# Tuning a nanobody against a bacterial HEAT repeat protein

The starting design was a 126-residue nanobody modelled against a bacterial HEAT repeat domain-containing protein. Nobody measured binding here; every structure and outcome came from computational prediction.

Target sequence: MRRAVTEGLRIWTSRDYFKQHPEIAVQLLSKLNDDESEYVRKSVGNALKDISKKHEKLVINELEQWDLSKKTINQVYKYAMKYIQKKGGHAL

Starting nanobody: AVQLQASGGGFVQPGGSLRLSCAASGFTFSNAIMGWFRQAPGKEREFVSAILGGGVRTYYADSVKGRFTISRDNSKNTVYLQMNSLRAEDTATYYCARLINGEDSDSDNPFEVDVWGQGTQVTVSS

Modelled complex:
Amino acid sequence: MRRAVTEGLRIWTSRDYFKQHPEIAVQLLSKLNDDESEYVRKSVGNALKDISKKHEKLVINELEQWDLSKKTINQVYKYAMKYIQKKGGHAL
Amino acid sequence: AVQLQASGGGFVQPGGSLRLSCAASGFTFSNAIMGWFRQAPGKEREFVSAILGGGVRTYYADSVKGRFTISRDNSKNTVYLQMNSLRAEDTATYYCARLINGEDSDSDNPFEVDVWGQGTQVTVSS
Repeated sequence: MRRAVTEGLRIWTSRDYFKQHPEIAVQLLSKLNDDESEYVRKSVGNALKDISKKHEKLVINELEQWDLSKKTINQVYKYAMKYIQKKGGHAL
Repeated sequence: AVQLQASGGGFVQPGGSLRLSCAASGFTFSNAIMGWFRQAPGKEREFVSAILGGGVRTYYADSVKGRFTISRDNSKNTVYLQMNSLRAEDTATYYCARLINGEDSDSDNPFEVDVWGQGTQVTVSS
């Protein structure tokens, strides 16, 4: 839904609000992990990746609850984990 | 270097139980997706089970659901496969693996193998 995408992107780009409320940002982004638009899913994944740079455990704790058997969700997970996996020694 | 050492295989009667272990080193284990695969003689390796880094989400092939349980102990860098109600068709070499997300898979296995471990033999016979 376009409004939900706009809300997610606004929260991600609002640095001061996001900096103070990362748990809310992660919750809102997670609701879009199965959006019909690949553009939205890539944006959600990259936003979660950026959050993970300073809030690694928060992001990991959320992502570990996701059902990766669904291709759409698996795609978002892959983008979201890219920073964490790179620093953990995974080959990309 | 990444190392995955599987153990715990053996001979068991139908209906019996075995617990496989896989000790991992050379990477950040707690962030890694880990899994088990098996290969029966004359067949291709097949997916058995996978577990995410924190141990909350698990995945199973239909043929083992309800009988096998995957778990992990991140303090010991070890993943386990508890195999109950074993059947002759479970006879295979079992391999542990470190997994990554597969983008193109439409199967019940959303993962690709990044690193293979050594196999351990499980033989179920009367």

Residues are numbered sequentially along each chain, not by an antibody scheme. All three binding loops met the target. In CDR1, T28 hydrogen-bonded to target G88, and N31 rested on target I84. In CDR2, L52 and G54 met target E64, while R57 and Y59 hydrogen-bonded to the target backbone between Q65 and L68. CDR3 set P110 and F111 against target L68, hydrogen-bonded to target N74, and formed salt bridges with target K71 and K78.

Each mutant was compared with its parent, the best design up to that point.

## 1. G55->A

G55->A, in CDR2, was predicted to be harmful. The glycine had only grazed target E64, and the mutant had no reliable pose. Glycine allows backbone angles that other residues resist, so the loop may have needed that freedom.

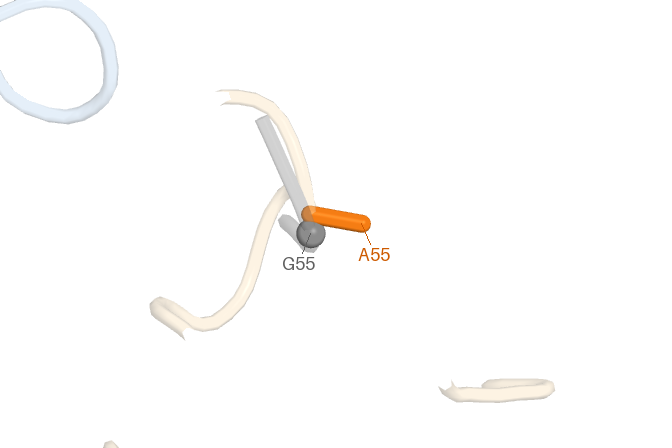
G55->A, with the old side chain gray and the new one orange; target residues, blue in the close-ups, are too distant to appear here. The close-ups each come from a single predicted structure, whose polar contacts are dashed; the text counts only contacts that most of the models share.

## 2. G55->R

G55->R also came out as harmful. Arginine could in principle pair with nearby target E64, but no convincing complex emerged. With both a small and a long side chain faring badly, glycine itself seemed to matter.

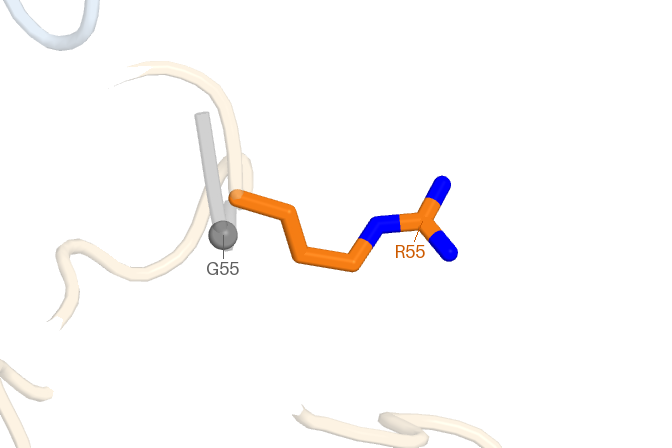
G55->R, with no target residue near enough to draw.

## 3. F27->S and I33->L

Together, the CDR1 mutations F27->S and I33->L were predicted to do harm. F27 had brushed target G88 and I33 had brushed target Y77, but the mutant could not be placed with confidence. Such light contacts did not explain the loss.

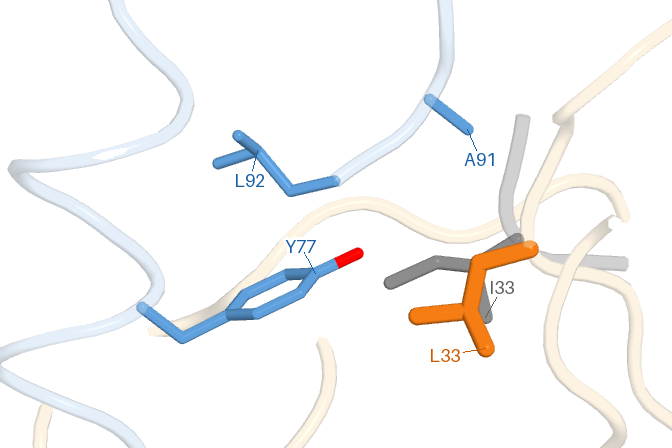
I33->L with target Y77, A91 and L92.

## 4. I33->L

On its own, I33->L was still predicted to be harmful. The faint contact with target Y77 gave way to an uncertain pose. Leucine branches farther from the backbone than isoleucine, so shape probably mattered more than greasiness. Whether F27->S had added harm remained unknown.

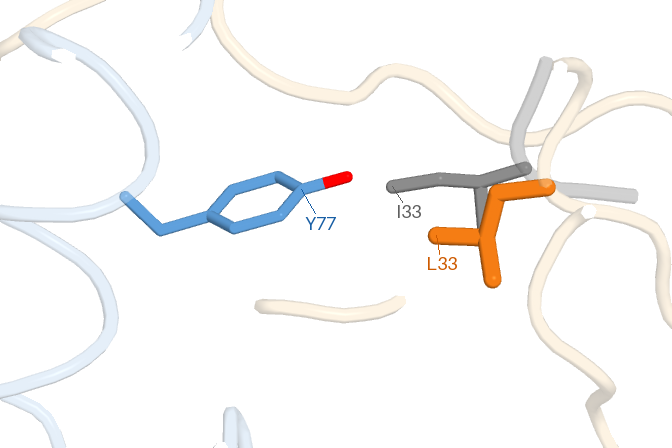
I33->L beside target Y77.

## 5. A32->N

The prediction for A32->N, in CDR1, was a harmful one. Alanine had sat at the edge of target H90, and with asparagine the placement became unreliable. The polar amide may have lacked a hydrogen-bond partner there.

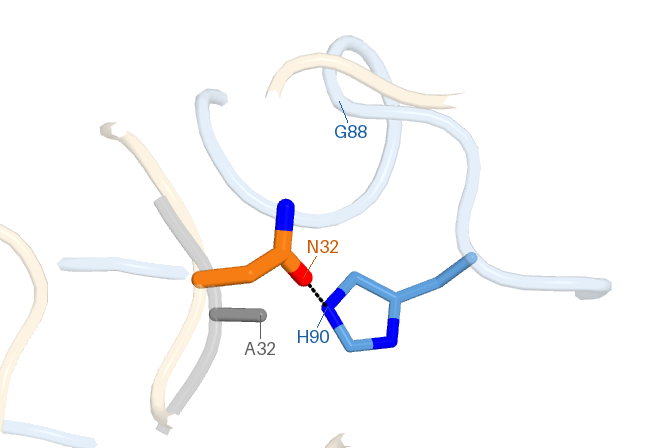
A32->N with target G88 and H90.

## 6. F27->W

F27->W enlarged a CDR1 aromatic and was predicted to be harmful. Phenylalanine had scarcely reached target G88, and the mutant had no dependable pose. This position often packs into the nanobody itself, so the larger ring may have distorted the loop.

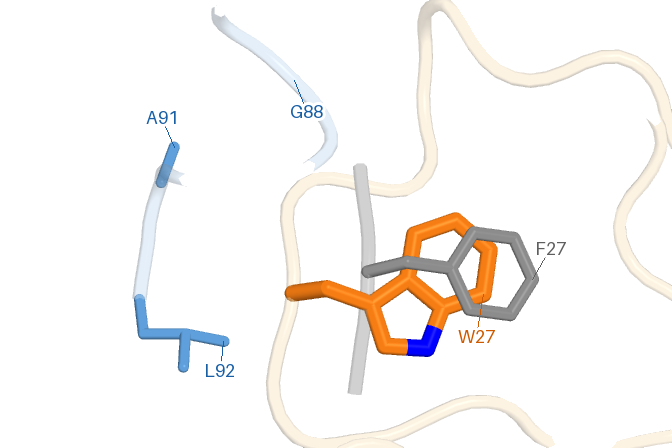
F27->W with target G88, A91 and L92.

## 7. P110->G

In CDR3, P110->G was computed to be harmful. Proline had lain against target L68 and S69 while its backbone hydrogen-bonded to target N74; the mutant's position was uncertain. Losing the ring plausibly cost both packing surface and loop stiffness.

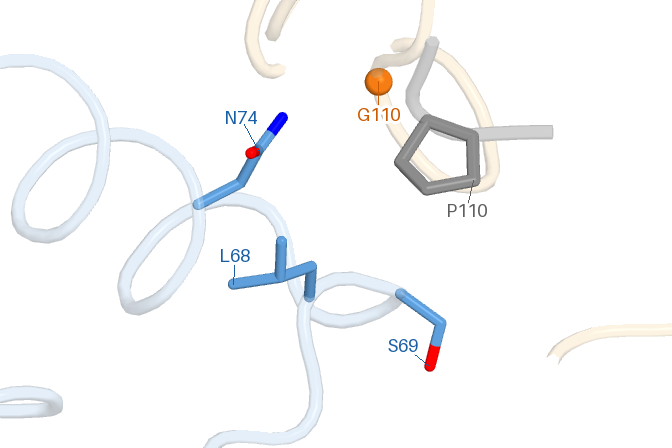
P110->G laid onto the parent's pose, with target L68, S69 and N74.

## 8. N31->I

N31->I, in CDR1, was predicted to be helpful. Asparagine had leaned on target I84, and isoleucine kept that contact while also reaching target H90. A hydrocarbon side chain probably suited the nonpolar target I84 better than an amide did. This mutant became the parent.

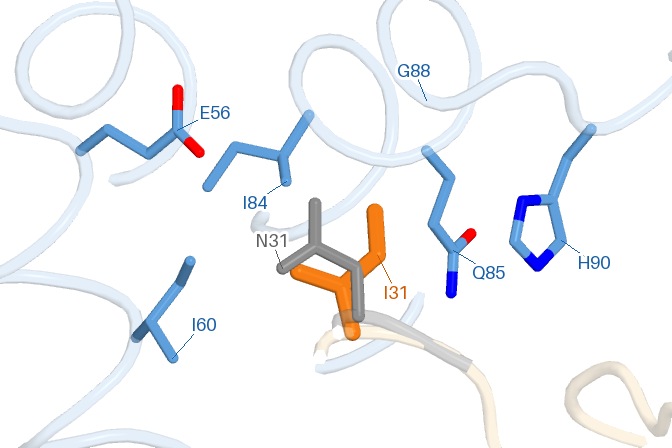
N31->I among target residues including I84, Q85, G88 and H90.

## 9. I100->D

I100->D, in CDR3, registered as harmful. Neither residue held a steady contact with the target, so the effect was probably indirect. Binder Y59 and R98 gained hydrogen bonds to the target backbone at W66 and H90, respectively. However, binder I31 left target H90, binder P110 left target L68, and binder E103 lost its salt bridge to target K78.

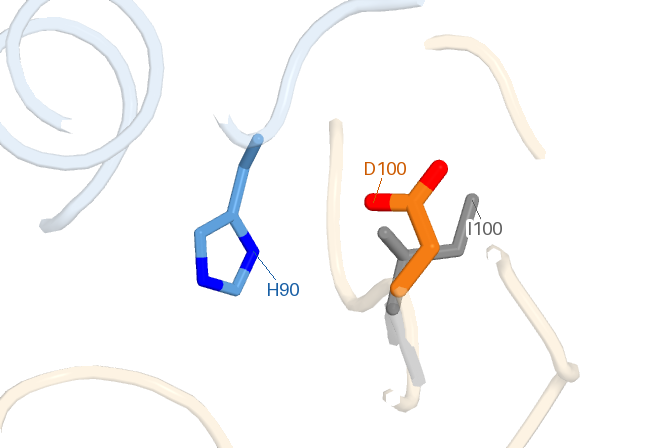
I100->D with target H90.

## 10. S30->G and R57->A

Pairing S30->G in CDR1 with R57->A in CDR2 was predicted to be harmful. Position 30 had no lasting target contact either way. Arginine had hydrogen-bonded to the backbone of target Q65 and lain along W66 and D67, whereas alanine only skimmed target E64 and W66. Binder G53 gained a backbone hydrogen bond to target E64. Losing arginine's reach was a plausible cause, though it was not tested alone.

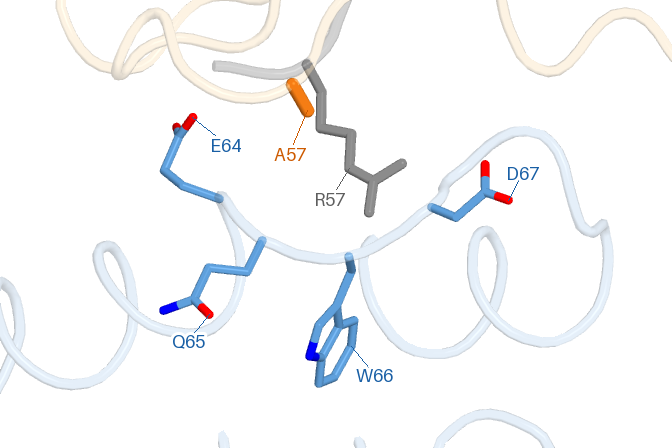
R57->A with target E64, Q65, W66 and D67.

## 11. L52->I

The CDR2 mutation L52->I was predicted to help. Leucine had touched target E64 and L68, while isoleucine kept only E64. Elsewhere, binder V56 settled against target E64 and binder I31 against target Q85, suggesting that the altered branching seated the loops better. I52 joined I31 in the parent.

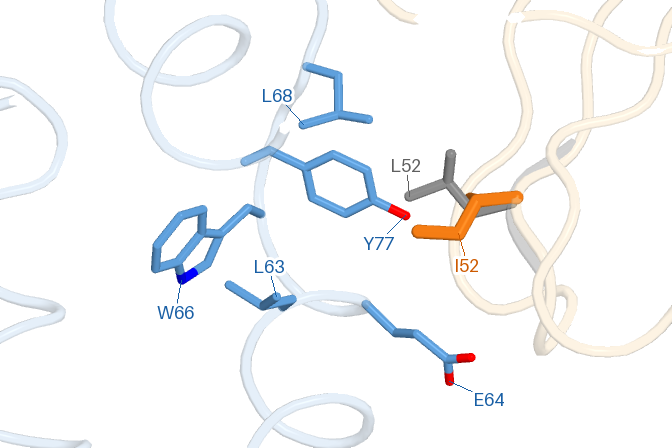
L52->I with target L63, E64, W66, L68 and Y77.

## 12. T28->P and Y59->F

T28->P in CDR1 with Y59->F in CDR2 was predicted to be very harmful. T28 had gripped the backbone of target G88 through both its backbone and its side chain, and Y59 had hydrogen-bonded to the backbone of target L68. No trustworthy pose remained. Proline lacks threonine's backbone NH and hydroxyl, and phenylalanine lacks tyrosine's hydroxyl, so either mutation could have been responsible.

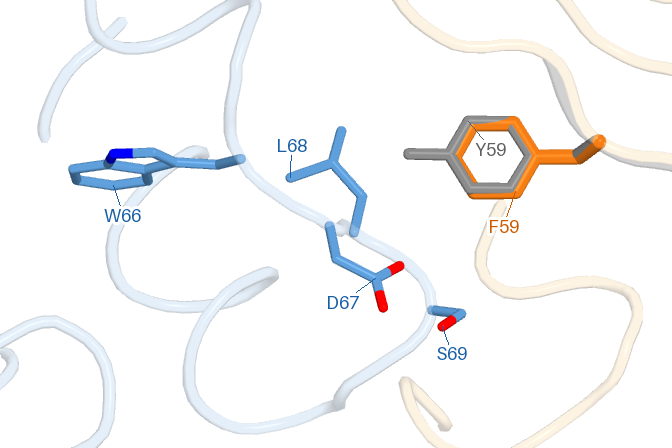
Y59->F laid onto the parent's pose, with target W66, D67, L68 and S69.

## 13. I31->P and N101->P

The combination of I31->P in CDR1 and N101->P in CDR3 came out as severely harmful. I31 had covered target I84 and Q85, while N101 had hydrogen-bonded to target N74 and pressed against Y77 and K78. The mutant could not be reliably positioned. Proline restricts the backbone and may have bent either loop out of shape.

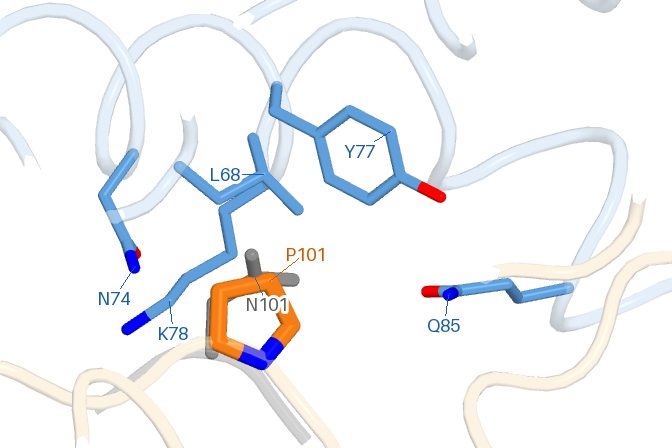
N101->P with target L68, N74, Y77, K78 and Q85.

## 14. R98->L

R98->L, at the base of CDR3, was predicted to be harmful. Both side chains rested on target H90. Binder D114 gained packing and a hydrogen bond with target A91, while binder I31 lost touch with target Q85. These mixed changes offered no clear explanation.

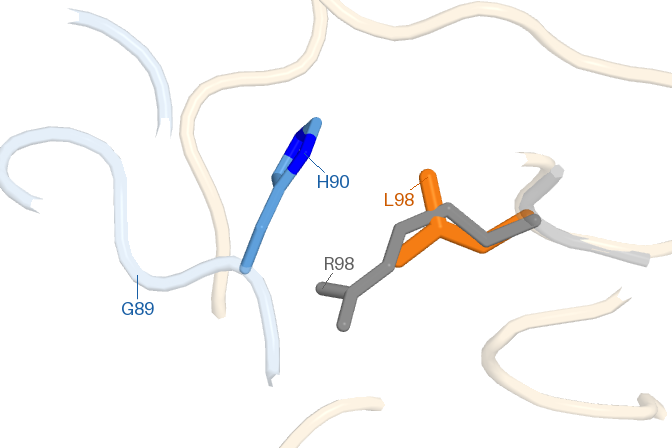
R98->L with target G89 and H90.

## 15. G102->A

Adding a methyl group to CDR3 through G102->A was predicted to be helpful. In this comparison, glycine and alanine both only grazed target N74, but binder I33 now packed against target Y77. Alanine may have steadied the loop in a useful shape. It was carried forward with I31 and I52.

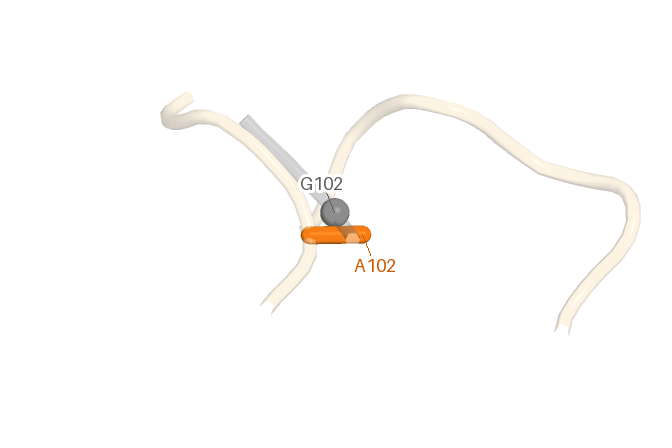
G102->A, with no target residue close enough to show.

## 16. G54->S

G54->S, in CDR2, was computed to do harm. Glycine's backbone hydrogen bond to target E64 was replaced by a side-chain hydrogen bond and packing on the same residue. The contacts alone did not explain the result; as at position 55, the turn may have preferred glycine.

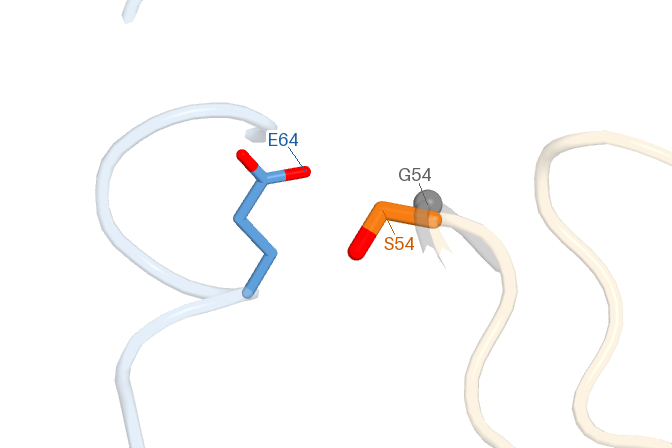
G54->S beside target E64.

## 17. A32->F and N101->G

A32->F in CDR1 and N101->G in CDR3 were jointly predicted to be helpful, and both were kept. Where alanine had brushed target H90, phenylalanine spread over target Q85, G88 and G89; glycines leave backbone exposed for a flat ring to cover. Binder G101 gave up asparagine's hydrogen bond to target N74 and only skimmed N74, Y77 and K78.

The pose shifted. Binder G26 and I31 gained backbone hydrogen bonds to target A91 and Q85, respectively, and binder F27 reached target G89. Binder R98 left target H90, binder P110 left target S69, and binder E103 lost its salt bridge to target K78. A closer CDR1 fit may have outweighed these losses, but neither mutation could be credited alone.

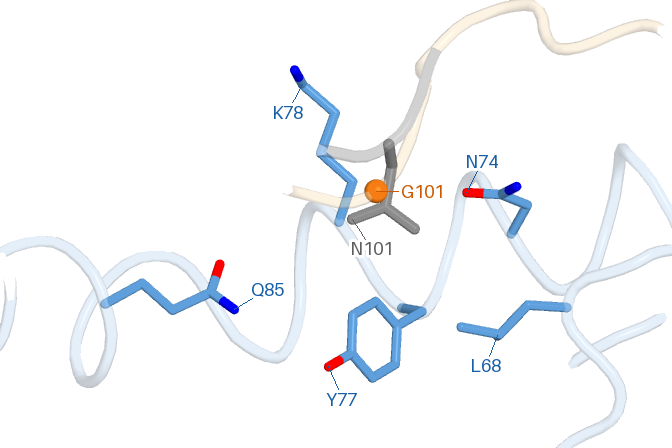
N101->G with target L68, N74, Y77, K78 and Q85.

## The final design

The best design carried N31->I, A32->F, L52->I, N101->G and G102->A. It ranked far above the start, with a confidently predicted interface.

Final nanobody: AVQLQASGGGFVQPGGSLRLSCAASGFTFSIFIMGWFRQAPGKEREFVSAIIGGGVRTYYADSVKGRFTISRDNSKNTVYLQMNSLRAEDTATYYCARLIGAEDSDSDNPFEVDVWGQGTQVTVSS

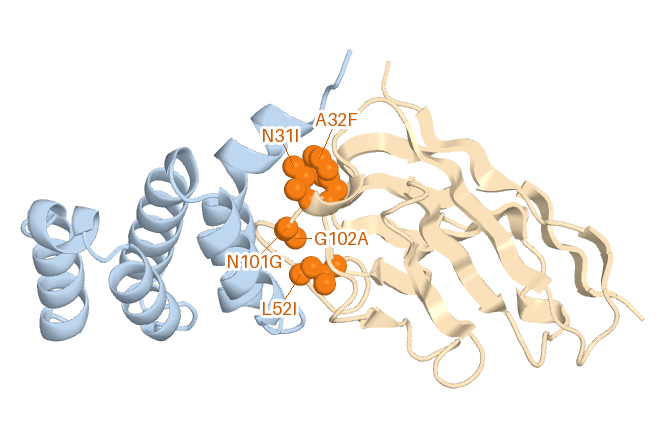
The final complex, with the target pale blue, the binder pale orange and the side chains that differ from the start as orange spheres.

## What this target wants

The predictions favored a CDR1 with nonpolar side chains at 31 and 32, covering the target from I84 to G89. Beside them, binder T28 hydrogen-bonded to target G88, and binder I33 met target Y77. Isoleucine was preferred to leucine at both 33 and 52.

In CDR2, they favored glycines at 54 and 55 near target E64, plus long hydrogen-bond donors, R57 and Y59, for the target backbone from Q65 to L68. Those two donors were only changed in double mutants.

In CDR3, the favored design had arginine at 98, a nonpolar residue at 100 and small residues at 101 and 102. The backbones of binder A102 and P110 held target N74, binder F111 covered target L68, and the binder's acidic D104 and E112 paired with target K71 and K78.

The predictions argued against replacing the binder's G54, G55 or P110, and against tryptophan at 27, asparagine at 32, leucine at 98 or aspartate at 100. They were least favorable to the double mutants that put new prolines into the contacting loops.